Designing a minibinder for a Pseudomonas DUF3077 protein

A lone tryptophan sits in a loop at one end of an otherwise largely helical binding site. It belongs to the target, a DUF3077 domain-containing protein from Pseudomonas, against which a 92-residue minibinder lays two helices.

Target sequence: MTHDLDSWTTVGTETCHDLYRIKPGVHVERAFQELSALLSMVRHLTQQADKNDDPVALEAARYLSALARALGTDIESGKALRDAIH

Starting binder: SKEEQEEIREKRRKNAKKIDKALKRAKKLEKKKGGEDDLDEELDLLLEIISGLDIFFGLLAILRKLKKGGKKDKKKDKDEEDEKEEEKKEKD

In silico complex, binder last:
Amino acid sequence: MTHDLDSWTTVGTETCHDLYRIKPGVHVERAFQELSALLSMVRHLTQQADKNDDPVALEAARYLSALARALGTDIESGKALRDAIH
Amino acid sequence: SKEEQEEIREKRRKNAKKIDKALKRAKKLEKKKGGEDDLDEELDLLLEIISGLDIFFGLLAILRKLKKGGKKDKKKDKDEEDEKEEEKKEKD
């Protein structure tokens, strides 16, 4: 019951902001690291927006949260594809 | 509009807790070596939170714009009542 993480990658199906697309073939370990980094930035910007009533920080947090959603959804698609093929 | 600002702060506080929860789940997935059943559940929970964050941030941006006019005009009667109560406090 070997879990093959090397075959679990992003698929490149998800887009965000009608402009960006998740790069296909990013291994899931790297993808989770990037997702954690995105969420850390969203956390910080949300704190700044709340503390300083900063609309730019709020917009930045909103911008990055959509990217986190796209990345997370693409990771899930990669798992489903791996499971269907292997 | 003190009560309105309190509601926005409370919603932001709840959102911050969701962000913390999502970050903890993402870091758990980075380090997780368990079976596929655990990974499926953790991934589903994480994605549910992240999807809610995106919607929540969109709602906050809309509420900020509607405060100047627009659709919030129909709620303005309550906001004016709150402002009148604050003016009473200042007179006291």

All structures here are computed, and the effect of each change is inferred from those predictions rather than measured. Each step makes replacements in the baseline, the best design so far.

Step 1 is Leu39Asn + Leu47Tyr + Gly58Lys. In the binder's second helix, Leu39 rests on target Trp8, Leu47 lies against Gly72, Thr73 and Glu76, and Gly58 grazes Arg62. Is predicted binding preserved, improved or reduced?

Result: Greatly reduced, and the starting design remains the baseline. No reliable bound arrangement emerges. Tyrosine may be too bulky against the target helix at Gly72, but any of the three replacements could be responsible.

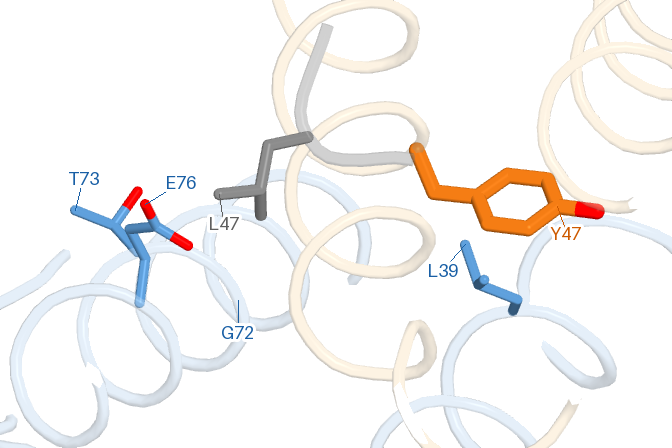
Leu47Tyr overlaid on the baseline pose near target Leu39, Gly72, Thr73 and Glu76, with the old side chain gray, the new one orange and target residues blue. Here and below, any dashes link polar atoms that lie close in one sampled model; the text counts only contacts that most of the models share.

Step 2 is Asp20Gln + Leu46Val + Phe57Ser. Binder Asp20 forms a salt bridge with target Arg43, Leu46 brushes Leu35 and Leu39, and Phe57 covers Val42, Thr46, Leu58, Ala61, Arg62 and Ser65. Should you expect a boost in binding?

Result: No, expect a steep decline, so the baseline stays. The complex cannot be placed with confidence. Losing a charge pair and shrinking two nonpolar side chains could each contribute.

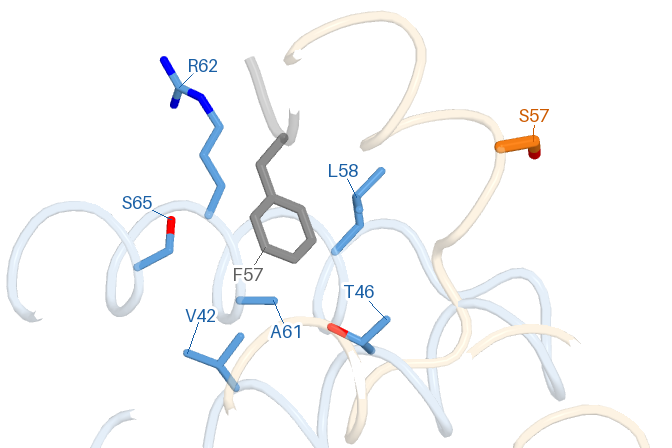
Phe57Ser overlaid on the baseline pose near target Val42, Thr46, Leu58 and Ala61.

Step 3 is Asp20Glu + Glu36Ser + Asp40Phe. These acidic binder residues pair with target Arg43, Lys79 in the case of Asp40, and Arg82 in the case of Glu36. Is the variant predicted to bind more strongly than the baseline?

Result: No, far more weakly, and it is dropped. Its position on the target is uncertain. Removing two acids beside a basic patch is a plausible cause, although the longer acid at position 20 may also matter.

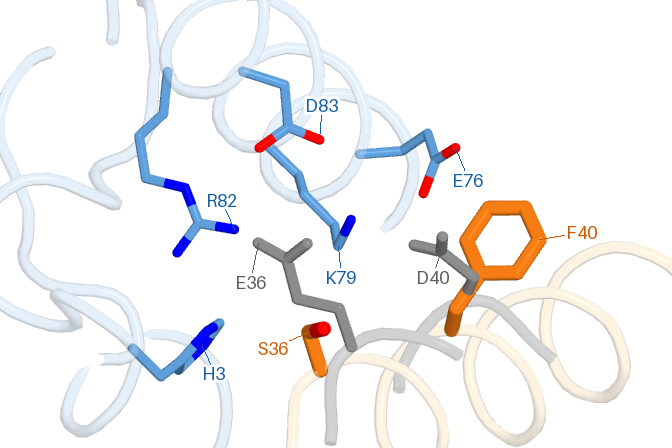
Asp40Phe and Glu36Ser overlaid on the baseline pose near target Glu76, Lys79, Arg82 and Asp83.

Step 4 is Lys75Pro, at a binder loop position with no lasting target contact. Is modelled binding preserved, improved or reduced?

Result: Preserved, and the baseline is unchanged. Proline also stays clear of the target, while binder Arg64 loses its contact with Pro55. A loop away from the interface can probably absorb proline's rigidity.

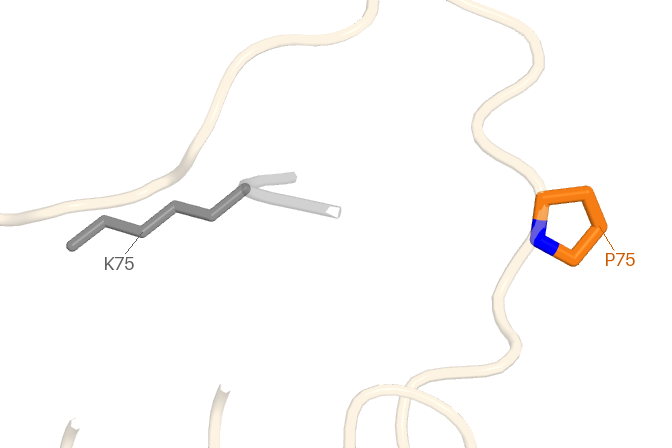
Lys75Pro with the old binder overlaid on the new pose and no target residue close enough to draw.

Step 5 is Leu43Val. In the binder's second helix, Leu43 nestles against target Phe32, Ile75 and Glu76. Should you expect this to boost binding?

Result: No, expect a large decline, and leucine stays. No dependable complex is predicted. Valine is shorter and branches next to the backbone, so it may fill this site poorly.

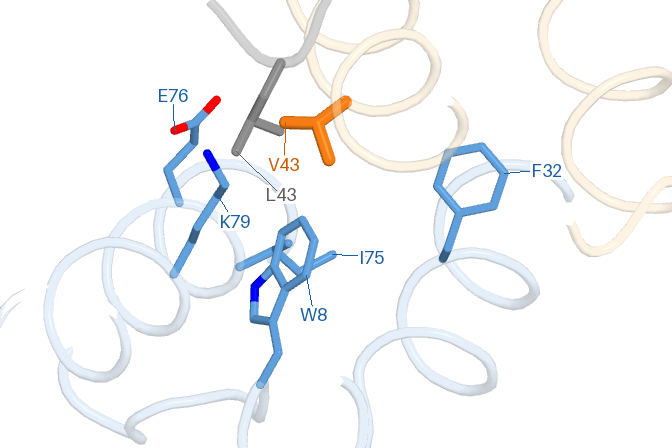
Leu43Val near target Trp8, Phe32, Ile75 and Glu76.

Step 6 is Leu23Lys. From the binder's first helix, Leu23 meets target Ser36, Leu39 and Ser40. Is the variant a stronger predicted binder than the baseline?

Result: No, much weaker, and it is set aside. The prediction settles on no clear arrangement. Lysine probably puts a charge where nonpolar packing is needed, close to the target's positive Arg43.

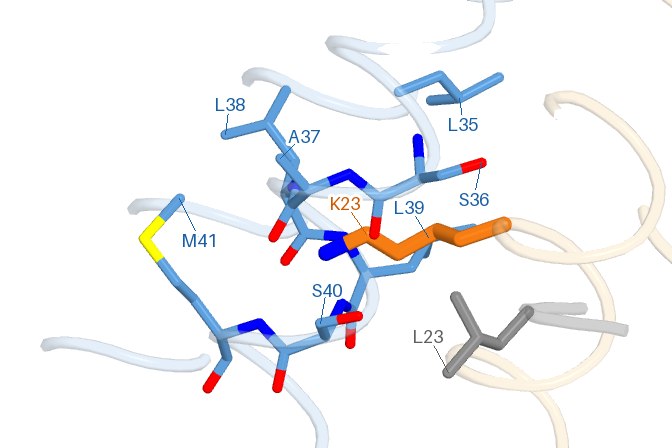
Leu23Lys overlaid on the baseline pose near target Ser36, Leu39 and Ser40.

Step 7 is Ile50Leu. Binder Ile50, midway along the second helix, touches target Leu35, Leu39, Ala68 and Arg69. Is computed binding preserved, improved or reduced?

Result: Preserved, so the baseline keeps isoleucine. Leucine reaches the same residues, suggesting that this spot accepts either shape of a similarly sized nonpolar side chain.

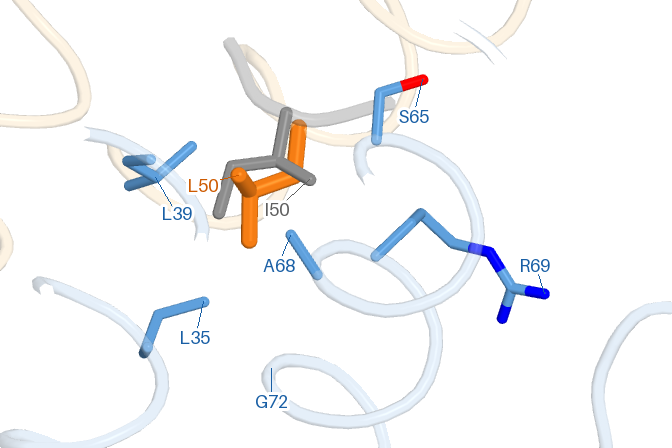
Ile50Leu near target Leu35, Leu39, Ala68 and Arg69.

Step 8 is Ala22Leu + Leu53Asn + Phe57Gln. Binder Ala22 and Leu53 only skim target Leu39 and Ser65, respectively, while Phe57 spreads over the patch around Leu58 and Ala61. Should you expect a boost in binding?

Result: No, expect a sharp fall, and the baseline stands. No trustworthy pose is found. As in step 2, position 57 turns polar against a partly nonpolar surface, but neither step isolates that change.

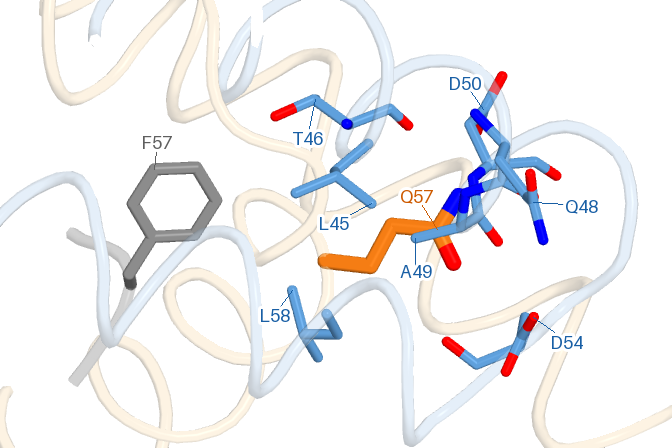
Phe57Gln overlaid on the baseline pose near target Thr46, Ala49 and Leu58.

Step 9 is Leu29Ala. Near the end of the binder's first helix, Leu29 leans on target Phe32. Is the variant predicted to bind more strongly than the baseline?

Result: No, far more weakly, so leucine is retained. The binder's placement becomes unreliable. Alanine is probably too short to cover the aromatic ring, suggesting that even a small contact can matter greatly.

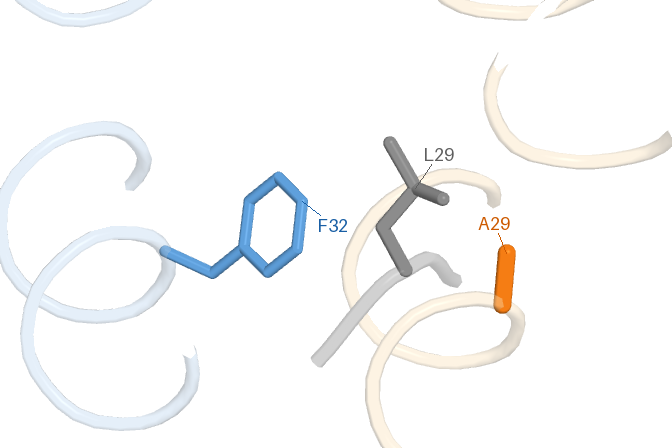
Leu29Ala overlaid on the baseline pose beside target Phe32.

Step 10 is Ile19Val. Binder Ile19, in the first helix, lies against target Val42, Arg43 and Thr46. Is predicted binding preserved, improved or reduced?

Result: Preserved, and the baseline stays. Valine keeps Val42 and Arg43 but no longer reaches Thr46, a contact that appears dispensable.

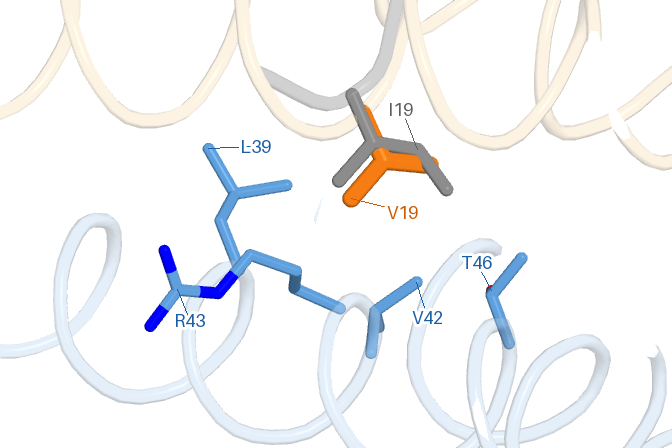
Ile19Val near target Val42, Arg43 and Thr46.

Step 11 is Lys31Asn. Lys31 sits in the loop after the binder's first helix and makes no consistent target contact. Should you expect this to boost binding?

Result: Yes, a large boost is predicted, and this becomes the baseline. Asn31 does not engage the target either, though distant binder Lys67 gains a salt bridge with Asp53. Asparagine may suit the turn between the helices, but the contacts do not explain so large a gain.

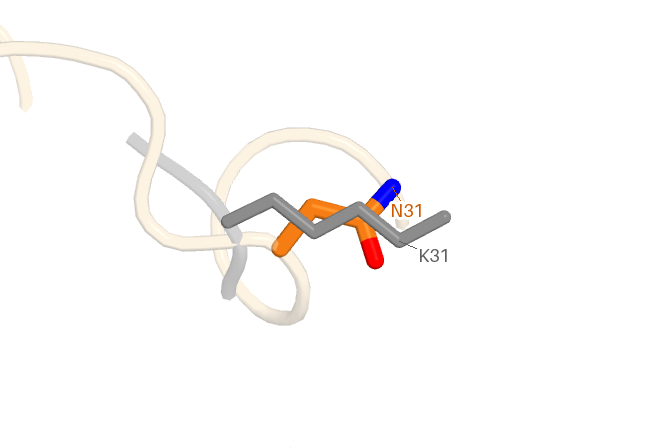
Lys31Asn, with no target residue close enough to draw.

Step 12 is Leu43Ile. In the current baseline, binder Leu43 sits against target Ile75 and Glu76. Is the variant a stronger predicted binder?

Result: No, much weaker, and leucine stays. The complex has no convincing pose. Isoleucine matches leucine in size but branches early like valine, so shape seems to be what counts here.

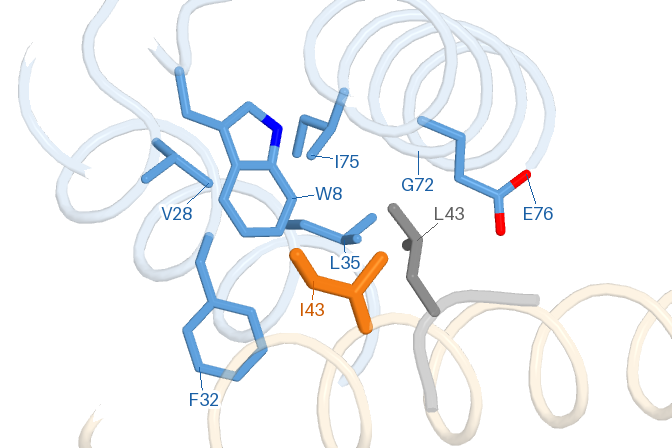
Leu43Ile near target Trp8, Phe32, Ile75 and Glu76.

Step 13 is Lys67Tyr. Toward the end of the binder's second helix, Lys67 forms a salt bridge with target Asp53. Is modelled binding preserved, improved or reduced?

Result: Improved, and the replacement joins the baseline. Tyrosine makes no lasting target contact, but binder Arg64 takes over the salt bridge and hydrogen-bonds to the Asp53 backbone. Binder Glu36 also ceases to sit near the like charge of target Asp4. The benefit is probably indirect.

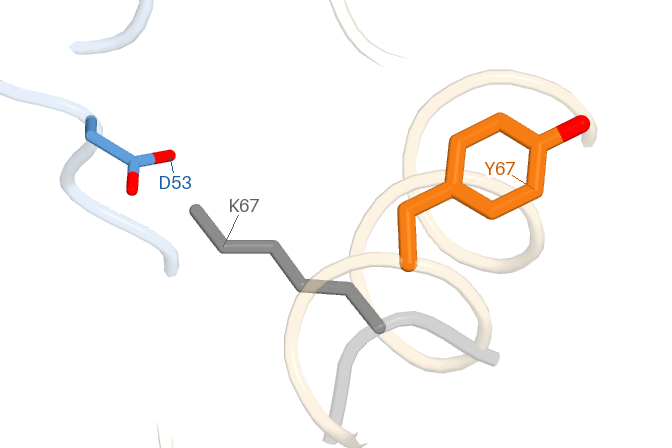
Lys67Tyr near target Asp53.

Step 14 is Leu39Lys. Binder Leu39, early in the second helix, rests on target Trp8. Should you expect a boost in binding?

Result: No, expect a decline, so the baseline holds. Lysine touches Phe32 as well as Trp8, and binder Glu36 comes against Lys79. The added contacts do not explain the loss, though placing a charge among aromatic rings may carry a cost.

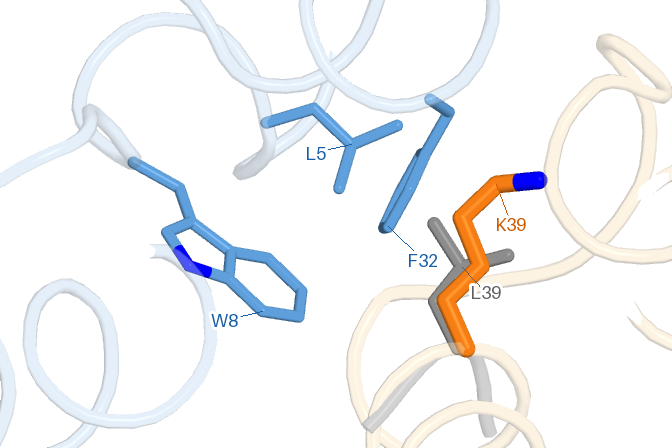
Leu39Lys near target Leu5, Trp8 and Phe32.

Step 15 is Glu3Ala, at the start of the binder's first helix, where Glu3 has no regular target partner. Is the variant predicted to bind more strongly than the baseline?

Result: No, it is about equivalent and is not kept. Alanine likewise stays off the target, which probably explains the indifference.

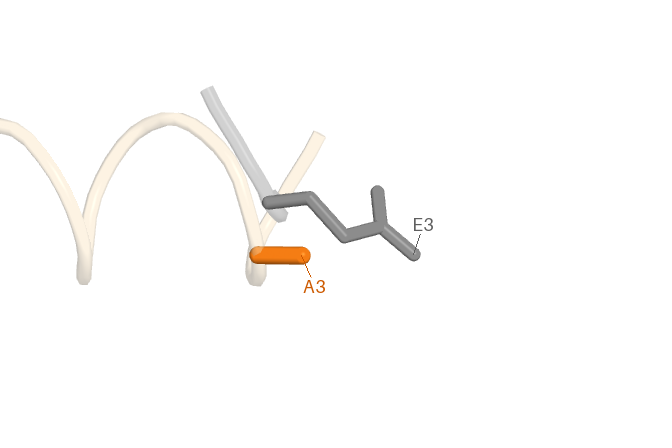
Glu3Ala, with no target residue close enough to draw.

Step 16 is Leu39Lys + Phe57Ile + Leu60Ile. Binder Leu39 touches target Trp8, Phe57 meets Val42, Leu58, Ala61, Arg62 and Ser65, and Leu60 contacts Leu58. Is computed binding preserved, improved or reduced?

Result: Improved, and all three enter the baseline. Lys39 lies along Leu5, Trp8 and Phe32, Ile57 keeps Leu58, Ala61 and Arg62, and Ile60 only grazes Leu58. Binder Asp54 gains contact with Ser65 but loses a salt bridge to Arg62. Since Leu39Lys alone fared worse, one or both isoleucines make the difference, perhaps by letting the helix settle differently.

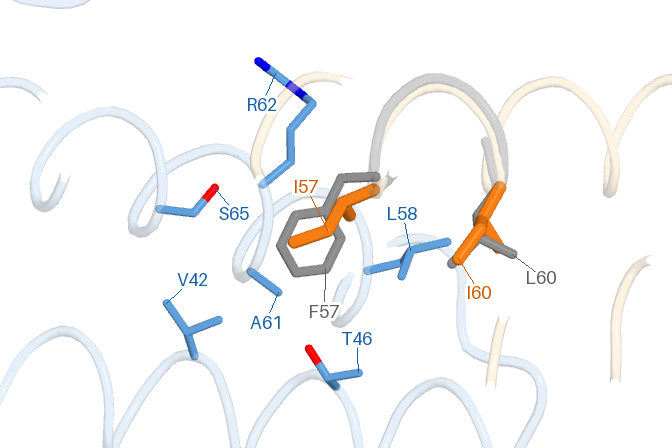
Phe57Ile and Leu60Ile near target Leu58, Ala61, Arg62 and Ser65.

Step 17 is Lys2Gln + Arg12Val + Asp92Asn. Binder Lys2 and Asp92 lie at the chain ends without stable target contacts, while Arg12 forms salt bridges with target Asp50 and Asp53. Should you expect a boost in binding?

Result: No, expect a decline, and the baseline stays. Val12 only brushes Asp50, and binder Ile19 loses Val42, Arg43 and Thr46. New contacts elsewhere, including a salt bridge from binder Asp40 to Lys79, do not compensate. Losing arginine is the likeliest cause, though it is not tested alone.

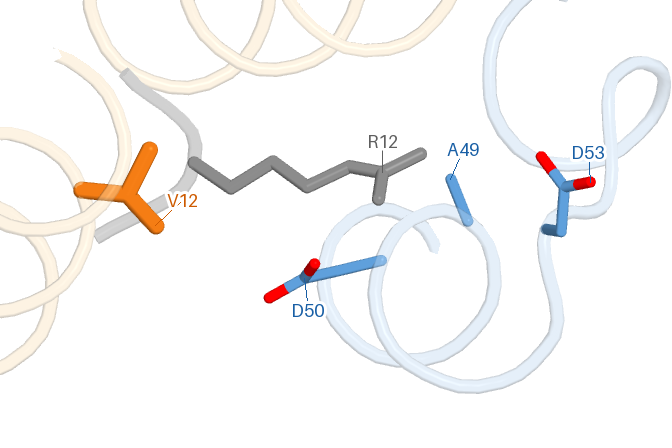
Arg12Val near target Ala49, Asp50 and Asp53.

The best design is the one from step 16, carrying Lys31Asn + Leu39Lys + Phe57Ile + Leu60Ile + Lys67Tyr. Its interface is confidently modelled, and it is predicted to bind far better than the start.

Final binder: SKEEQEEIREKRRKNAKKIDKALKRAKKLENKKGGEDDKDEELDLLLEIISGLDIFIGLIAILRKLYKGGKKDKKKDKDEEDEKEEEKKEKD

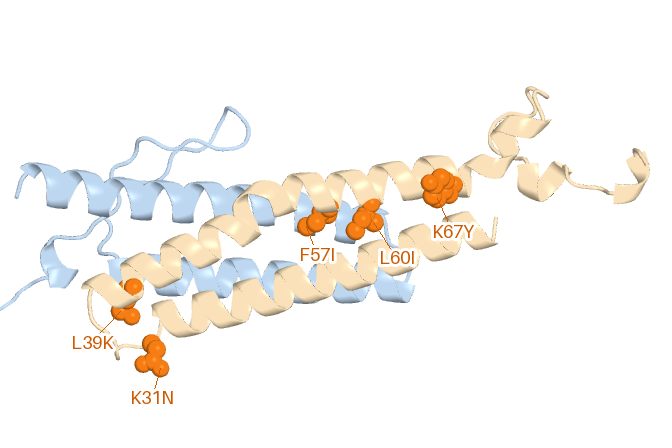
The final complex, with the target pale blue, the binder pale orange and side chains that differ from the start as orange spheres.

The predictions favor a nonpolar core on the binder's two helices. Keep Leu23 against target Leu39 and Ser40, Leu29 on Phe32, and Leu43 against Ile75 and Glu76. Binder position 19 accepts isoleucine or valine, and position 50 isoleucine or leucine. Leucine at 47 and a nonpolar side chain at 57, facing target Leu58 and Ala61, also look favorable, although they were changed only in combinations.

Around that core, the models favor complementary charges, with less direct evidence: binder Arg12 and Arg64 toward target Asp50 and Asp53, Asp20 toward Arg43, and acids at 36 and 40 toward Lys79 and Arg82. They also favor Asn31 and Tyr67, neither of which holds the target directly. Avoid lysine at binder position 23, alanine at 29 and early-branching side chains at 43. Lysine at 39, beside the target's tryptophan, is favored only in company with the isoleucines at 57 and 60.